# Designing a minibinder against an Asp23/Gls24 family protein

A tyrosine sits on a strand near the target's N-terminus, at a site that also takes in neighboring helices and loops. The target is an Asp23/Gls24 family envelope stress response protein from Bacillota, possibly a single domain of it, and the binder has 84 residues.

Target sequence: MKEFVGGSCYVANEVIDTVIAQAAAKVEGVSQVRGYDAKNGRLKSHYDKLIQTESQDGHLITALTLSVSRDAVIKDVVYQAQVAIKEEVESMFGLVCDRVDVVVI

Starting binder: GVPVIPFRFRFDDPEAFRAYITRLITALVGAAALVARASGRRIVVRFVFTDEDGDTLTVEFEFTRDPDDPDVVHIRVRERPRPN

Modelled complex:
């Protein structure tokens, strides 16, 4: 039996972006992740302009737009979303998350 | 066309390779099943494994939501040797 020493995995961005959006949506103080339908747990048909994820050689960057609850401190919520996304992507997929860009509306 | 994210990996240690691949398959199968169930779209995850001689094995997971039960996702697994 020959040993495998490496390879590649190919998955639609939709799968990764759903995990990213879900991680962000769980953060206390995030009221909406644009492009993500939290009630149904799925990305909207035009999400690809709102959640943009790129990867190369095991490194990933992502950009998303979210809104913050009126009572929350925006800076704290954004930081928590960045941490949640980074931890989920790294722990779940073994990728290195270099940057999470967040736009607040 | 649907953009895809390639995950590339290489390990010198066979135990590290097996651990990573087991974790990655488990995570991606779960995520792809979730997406297929939520969207109703056919989701494909394709692995191309490379052995020490450079030969490949392709394993493809296909996820489809049951047309009669939206809580059920069917998983079909196919593998093939890579042609010359």
């Amino acid at each position: 039996m020959k040993e495998f020493v490496g390879g590649s995995c190919y998955v639609a961005n939709e799968v990764i972006d759903t995990v990213i959006a879900q991680a962000a949506a769980k953060v206390e103080g995030v009221s909406q992740v644009r492009g993500y339908d939290a009630k149904n747990g799925r990305l909207k048909s035009h999400y690809d302009k709102l959640i943009q994820t790129e990867s190369q050689d095991g490194h990933l960057i992502t950009a998303l737009t979210l809104s913050v609850s009126r009572d929350a401190v925006i800076k704290d919520v954004v930081y928590q979303a960045q941490v949640a996304i980074k931890e989920e992507v790294e722990s779940m997929f073994g990728l290195v998350c270099d940057r999470v860009d967040v736009v607040v509306i | 066309g649907v953009p895809v994210i390639p995950f590339r990996f290489r390990f010198d240690d066979p135990e590290a390779f097996r651990a990573y691949i087991t974790r990655l398959i488990t995570a991606l199968v779960g995520a792809a099943a979730l997406v297929a169930r939520a969207s109703g779209r056919r989701i494909v995850v394709r692995f191309v494994f490379t052995d020490e001689d450079g030969d490949t094995l392709t394993v493809e997971f296909e996820f489809t939501r049951d047309p009669d039960d939206p809580d059920v996702v069917h998983i079909r697994v196919r593998e093939r040797p890579r042609p010359n």

All structures and outcomes here come from computational modelling, not from measurement. Each variant is built on the running best and compared with it. Mutations are always in the binder, and target residues are marked as such.

## 1. V2I/F7L/V45E

If V2I/F7L/V45E is introduced, does binding suffer?

Prediction: No, it holds about steady, and the starting design remains the running best.

On the binder's first strand, L7 keeps the backbone hydrogen bond to target C9 and the packing on V11 and L95, but gives up F7's packing on target C9, I16 and F93. I2 finds no steady contact. On the second strand, E45 packs on target V11 and hydrogen-bonds to the backbone of A12, where valine only grazed the surface. The gains may offset the losses.

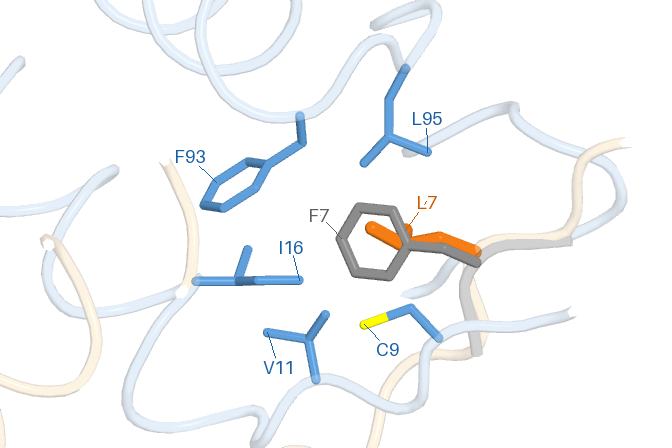
F7L near target C9, V11, I16, F93 and L95, with the old side chain gray, the new one orange and target residues blue. Each close-up shows one of several predicted models, with close polar atoms joined by dashes; the text counts only contacts that most of the models share.

## 2. E52L

Is E52L a good idea or a bad one for binding?

Prediction: Neither. Binding barely changes, and the mutation is dropped.

This loop residue keeps its backbone hydrogen bond to target E3, and leucine adds packing on target V5. Binder P14 also reaches that valine, while binder D53 stops packing on target K2. The glutamate side chain appears to contribute little.

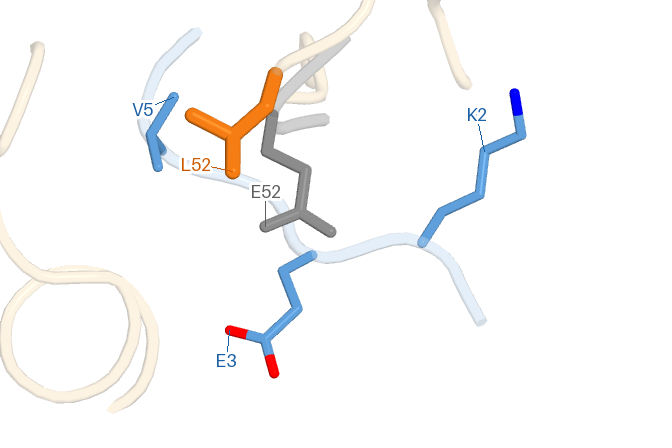
E52L beside target K2, E3 and V5.

## 3. P3T

Is P3T a favorable change for binding the target?

Prediction: Yes, favorable. It becomes the running best.

Proline packs on target N13 and bonds to its backbone. Threonine hydrogen-bonds to N13, pairs with the backbone of target V11, and packs on V11 and I16. The first strand slides by two residues: binder I5 now pairs with target C9 instead of V11, and binder G1 pairs with target N13. Unlike proline, threonine has a backbone NH and a hydroxyl, which plausibly support this new register.

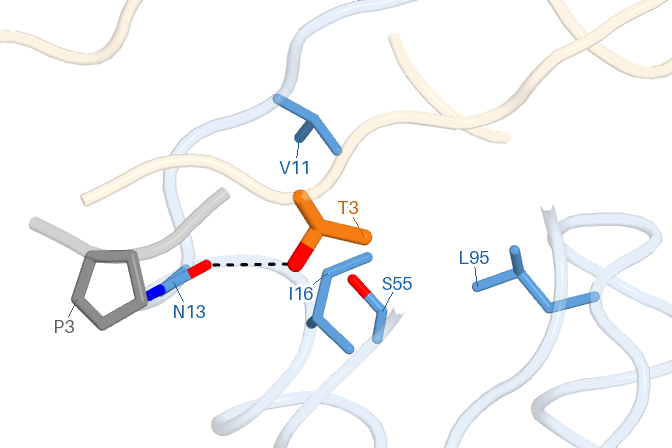
P3T near target V11, N13 and I16, with the old binder laid onto the new pose.

## 4. A31G

If A31G is made, does binding suffer?

Prediction: Yes, severely. The running best stands.

From the binder's helix, alanine lightly brushes target V15, V19 and M92, whereas glycine brushes only V15. So small a loss hardly explains the drop, especially as binder V2 and A38 gain packing. Glycine's flexibility may destabilize the helix.

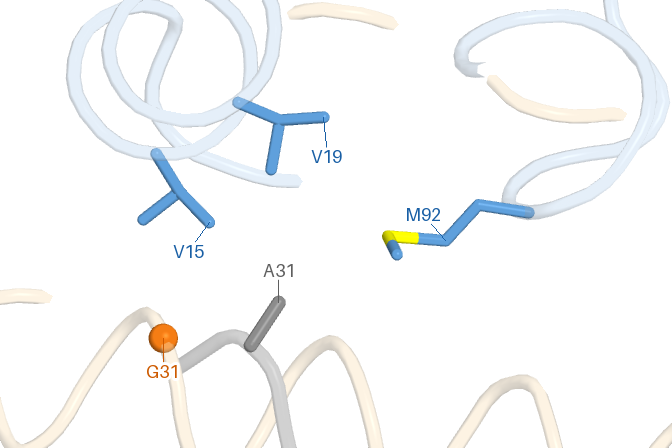
A31G facing target V15, V19 and M92.

## 5. F11L/F49R

F11L/F49R: good idea or bad idea?

Prediction: Bad idea. Binding drops, and neither mutation is kept.

In the loop after the first strand, F11 packs on target V5; leucine extends this to target E3 and F4 and bonds to the E3 backbone. On the second strand, however, arginine loses F49's packing on target F4, and binder F9 also leaves target F4 and V5. Trading an aromatic ring for a charge beside a phenylalanine is a plausible cause, though it is not tested alone.

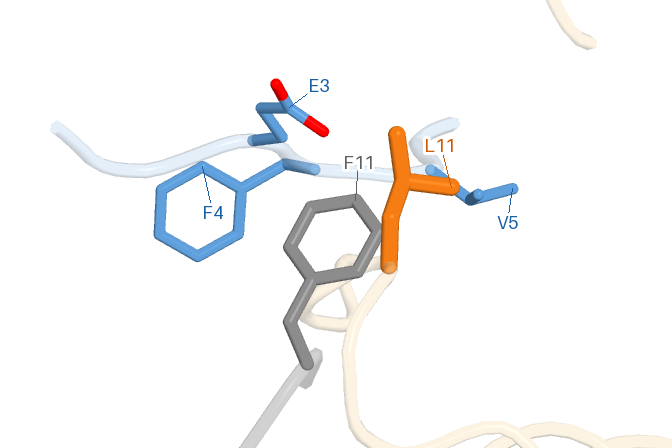
F11L alongside target E3, F4 and V5.

## 6. G1T

Would G1T be a favorable change?

Prediction: It is neutral for binding and is not carried forward.

The binder's first residue keeps its backbone pairing with target N13, and threonine adds a hydrogen bond to the same residue. At an exposed chain end, such a bond may be worth little more than the bond to water it replaces.

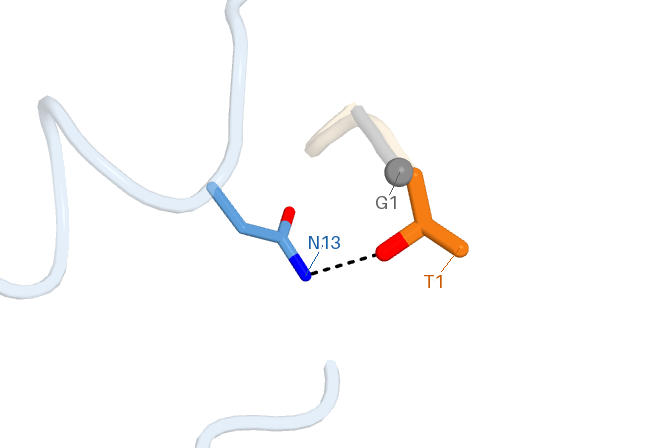
G1T next to target N13.

## 7. A31I/A38I

With A31I/A38I in place, does binding suffer?

Prediction: Yes, it weakens, so both alanines stay.

I31 packs on target V15 and V19, which alanine only skims. I38 keeps the backbone hydrogen bond to target R42 and adds packing there. Binder V2 trades target V11 for Y10. The added contacts do not explain the decline; bulky beta-branched side chains may fit this helix face poorly.

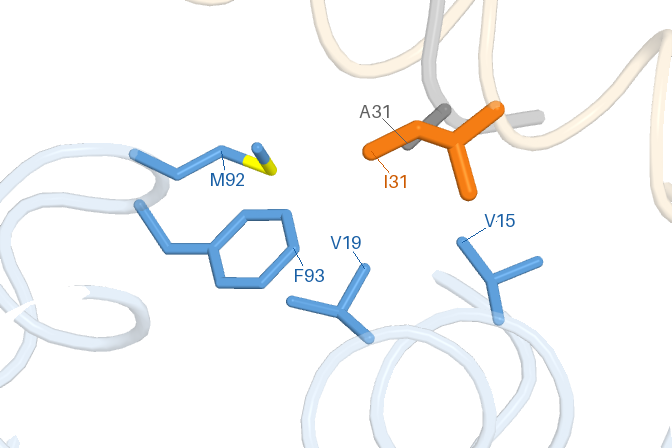
A31I facing target V15, V19, M92 and F93.

## 8. F9A/R46M/E52A

Is F9A/R46M/E52A a good or a bad idea?

Prediction: Good idea. Affinity rises, and all three mutations enter the running best.

On the second strand, M46 retains arginine's backbone pairing with target Y10 and adds packing on it, a natural role for a flexible nonpolar chain. A9 loses the packing on target F4 but still packs on and pairs with target V5. A52 loses the backbone bond to target E3, and binder D55 loses its salt bridge with target K2. Methionine offers the visible gain, but the credit belongs to the set.

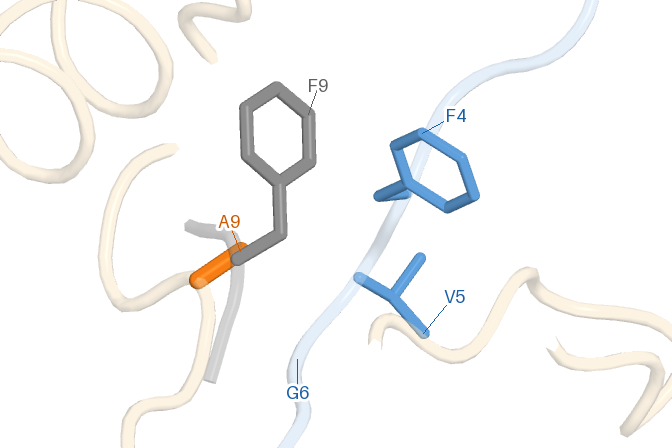
F9A near target F4, V5 and G6.

## 9. I5M/P6L/A38I

Does I5M/P6L/A38I count as favorable for binding?

Prediction: No, it is strongly unfavorable and is discarded.

The pose shifts. I5 had paired with target C9 and packed on V11, F93 and L95; methionine lies on target S8 and Y10 instead. L6 takes over the pairing with target C9, where proline had packed on target G58. Binder G1 and T3 lose their backbone bonds to the target. I38 gives up its bond to target R42 and packs on Q22 and G41. The strand has slipped by one residue, which probably accounts for much of the damage.

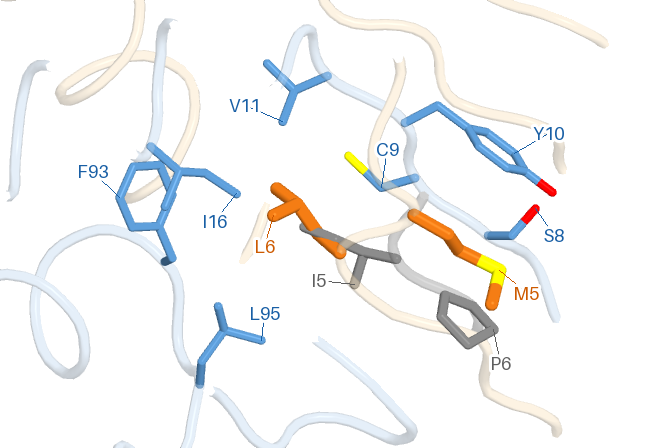
P6L and I5M near target S8, C9, Y10, V11 and F93, with the old binder laid onto the new pose.

## 10. V2I/P14D

If V2I/P14D is introduced, does binding suffer?

Prediction: Yes, it declines, and the running best is unchanged.

V2 packs on target V11, and the longer isoleucine reaches target Y10 as well. Early in the helix, P14 grazes target E3, while aspartate makes no lasting contact. Binder D51 also loses a salt bridge with target K2. An extra negative charge near the target's glutamate may be unwelcome.

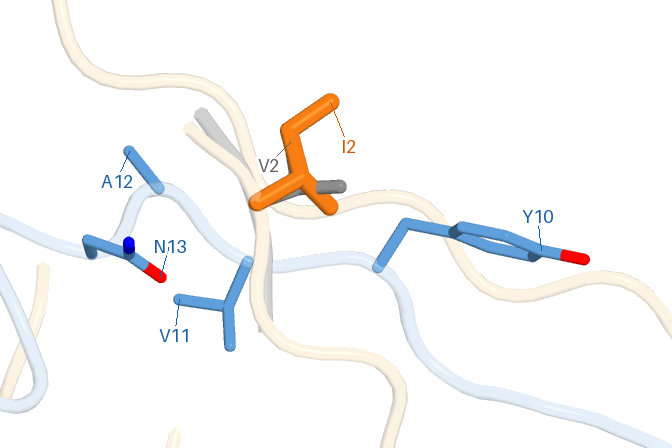
V2I beside target Y10, V11, A12 and N13.

## 11. V2I/A27V

How about V2I/A27V: good idea or bad?

Prediction: Good idea. Binding strengthens, and the pair joins the running best.

I2 again spans target Y10 and V11. In the helix, alanine packs on target M92 alone, while V27 reaches target V19 too, plausibly filling a nonpolar gap. Since V2I appears in variant 10 with the opposite result, its partner mutation seems to matter, though neither change is tested alone.

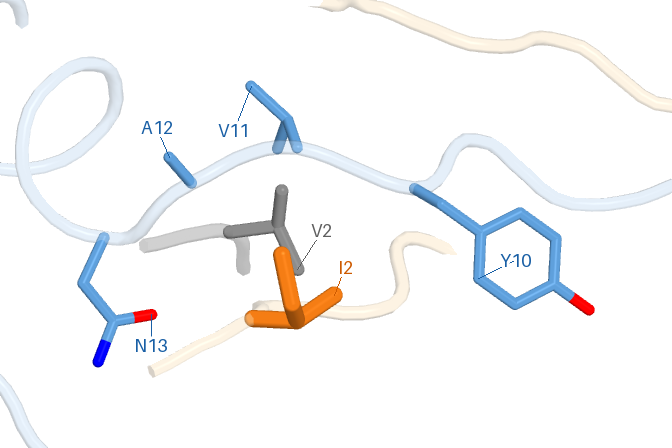
V2I with target Y10, V11, A12 and N13.

## 12. T3S/F17Y/D51G

Is T3S/F17Y/D51G a favorable change?

Prediction: No, unfavorable for binding. None of the three is kept.

Serine preserves T3's hydrogen bonds to target V11, N13 and S55, but without the methyl group it loses packing on target I16 and S55. G51 gives up aspartate's packing on target K2 at the end of the second strand. Residue 17 stays on the fringe near target F4 with either ring. Either packing loss could contribute.

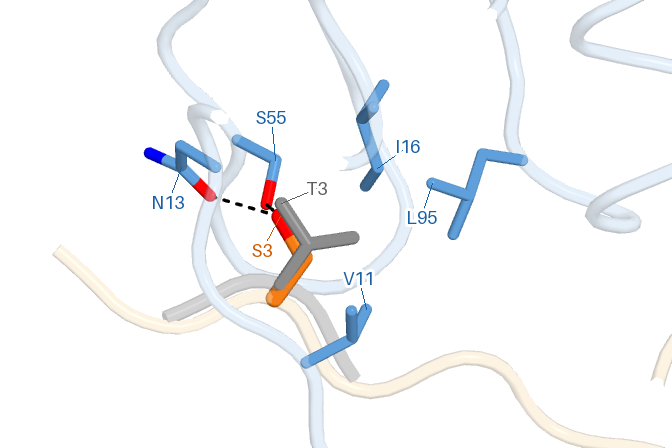
T3S among target V11, N13, I16 and S55.

## 13. V35I/R37D/S39Y

If the helix carries V35I/R37D/S39Y, does binding suffer?

Prediction: Yes, by a wide margin. The running best stands.

I35 keeps valine's packing on target E14 and V15 but exchanges L43 for T18. D37 removes a like-charge clash with target R42, yet forms no salt bridge and loses arginine's packing there. Y39 packs on target E14, where serine had skimmed target Y47. Further back, binder Y20 and R23 lose their hold on target M92, suggesting that the helix is reseated less favorably.

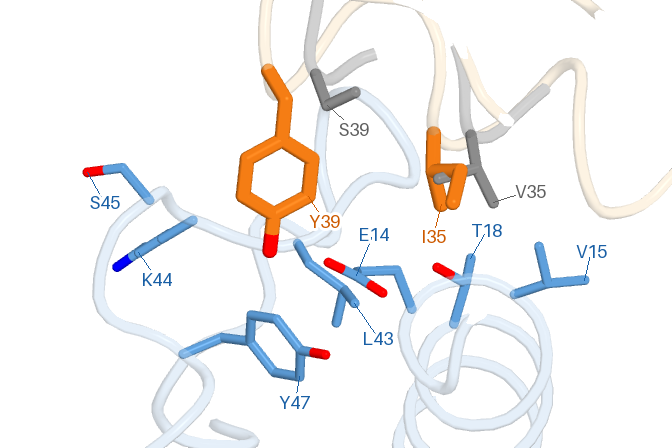
V35I and S39Y near target E14, V15, T18, L43 and Y47, with the old binder laid onto the new pose.

## 14. P6L/L28E/R37H

Good idea or bad idea: P6L/L28E/R37H?

Prediction: Bad idea. The variant fares far worse and is dropped.

The model cannot place this binder reliably, so its new contacts are unknown. Beforehand, P6 lies loosely near target S8 and F93, L28 packs on target F93, and R37 rests against target R42. Burying glutamate against a phenylalanine would probably be costly, but P6L also features in the large drop of variant 9.

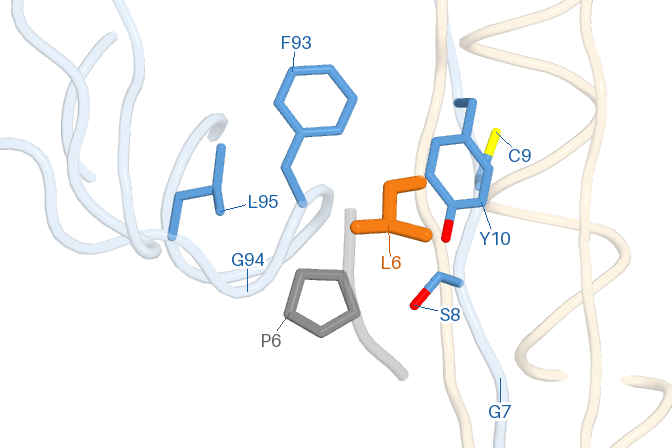
P6L near target S8, C9, F93 and L95, with the variant laid onto the earlier design's pose.

## 15. I2V/L24K/R37F

Would I2V/L24K/R37F be favorable for binding?

Prediction: No, unfavorable, and the running best is retained.

V2 keeps target V11 but loses Y10. In the helix, lysine replaces L24's packing on target M92 and F93 with a hydrogen bond to the F93 backbone, probably a poor trade on a nonpolar patch. F37 loses the contact with target R42. Binder T3 also leaves target S55, and binder A9 no longer pairs with target V5.

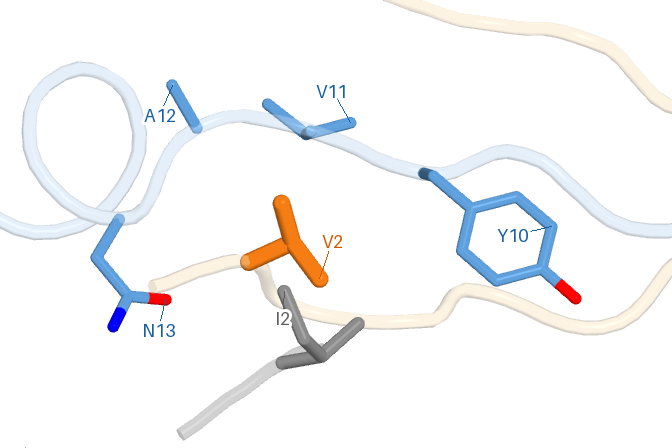
I2V beside target Y10, V11, A12 and N13.

## 16. I2S/F47M/F49L

If I2S/F47M/F49L is made, does binding suffer?

Prediction: Yes, it weakens, and the variant is set aside.

Small, polar serine loses I2's packing on target Y10 and V11. On the second strand, M47 and L49 still pack on target C9 and F4, respectively, though with less bulk than the phenylalanines. Binder V27 leaves target M92, and binder V45 leaves target V11. Thinner nonpolar packing is a likely explanation.

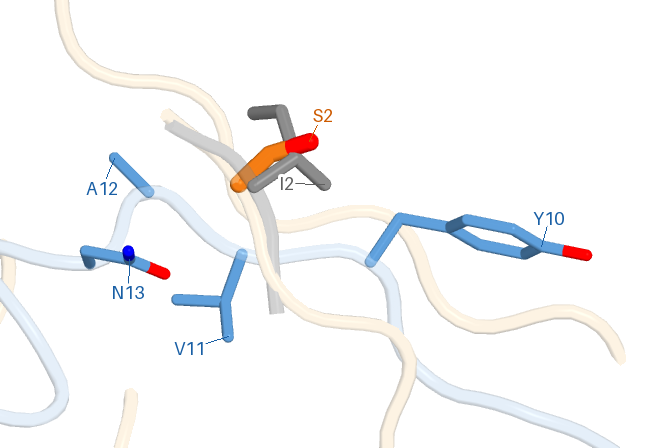
I2S near target Y10, V11, A12 and N13.

## What this target wants

The overall best is variant 11, carrying V2I/P3T/F9A/A27V/R46M/E52A. It is predicted to bind far better than the starting design, with a confidently modelled interface.

Final binder: GITVIPFRARFDDPEAFRAYITRLITVLVGAAALVARASGRRIVVMFVFTDADGDTLTVEFEFTRDPDDPDVVHIRVRERPRPN

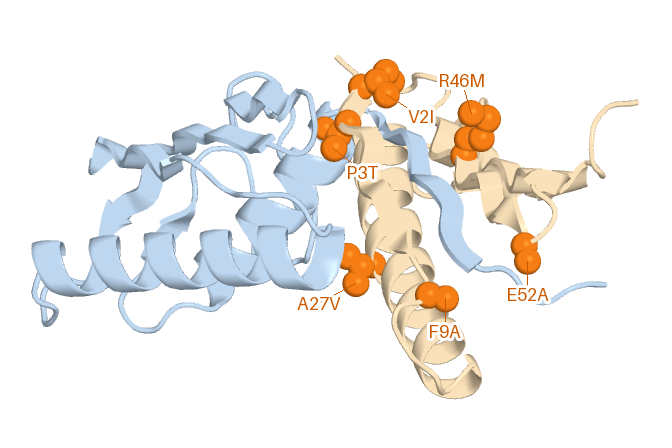
The final complex, with the target pale blue, the binder pale orange and side chains that differ from the start as orange spheres.

The predictions favor a binder that holds the target's N-terminal strand between two strands of its own. Binder residues 1, 3, 5, 7 and 9 pair with target N13, V11, C9, G7 and V5, while 46, 48 and 50 pair along the other edge. Threonine suits position 3, offering both hydrogen bonds and packing. Nonpolar side chains suit 2 and 46, against target Y10, and 5, against target F93. The favored design keeps phenylalanines at 47 and 49, on target C9 and F4.

On the helix, the predictions favor hydrophobic L24, V27 and L28 against target V19, M92 and F93, with alanine at 31 and 38. At the margins, binder R41 and D53 form salt bridges with target E14 and K2.

The clearest change to avoid is glycine at 31. Evidence from combined mutations also argues against charges at 24, 28 or 49, leucine at 6, and extra bulk toward the helix's far end. Added contacts alone do not reliably improve predicted binding.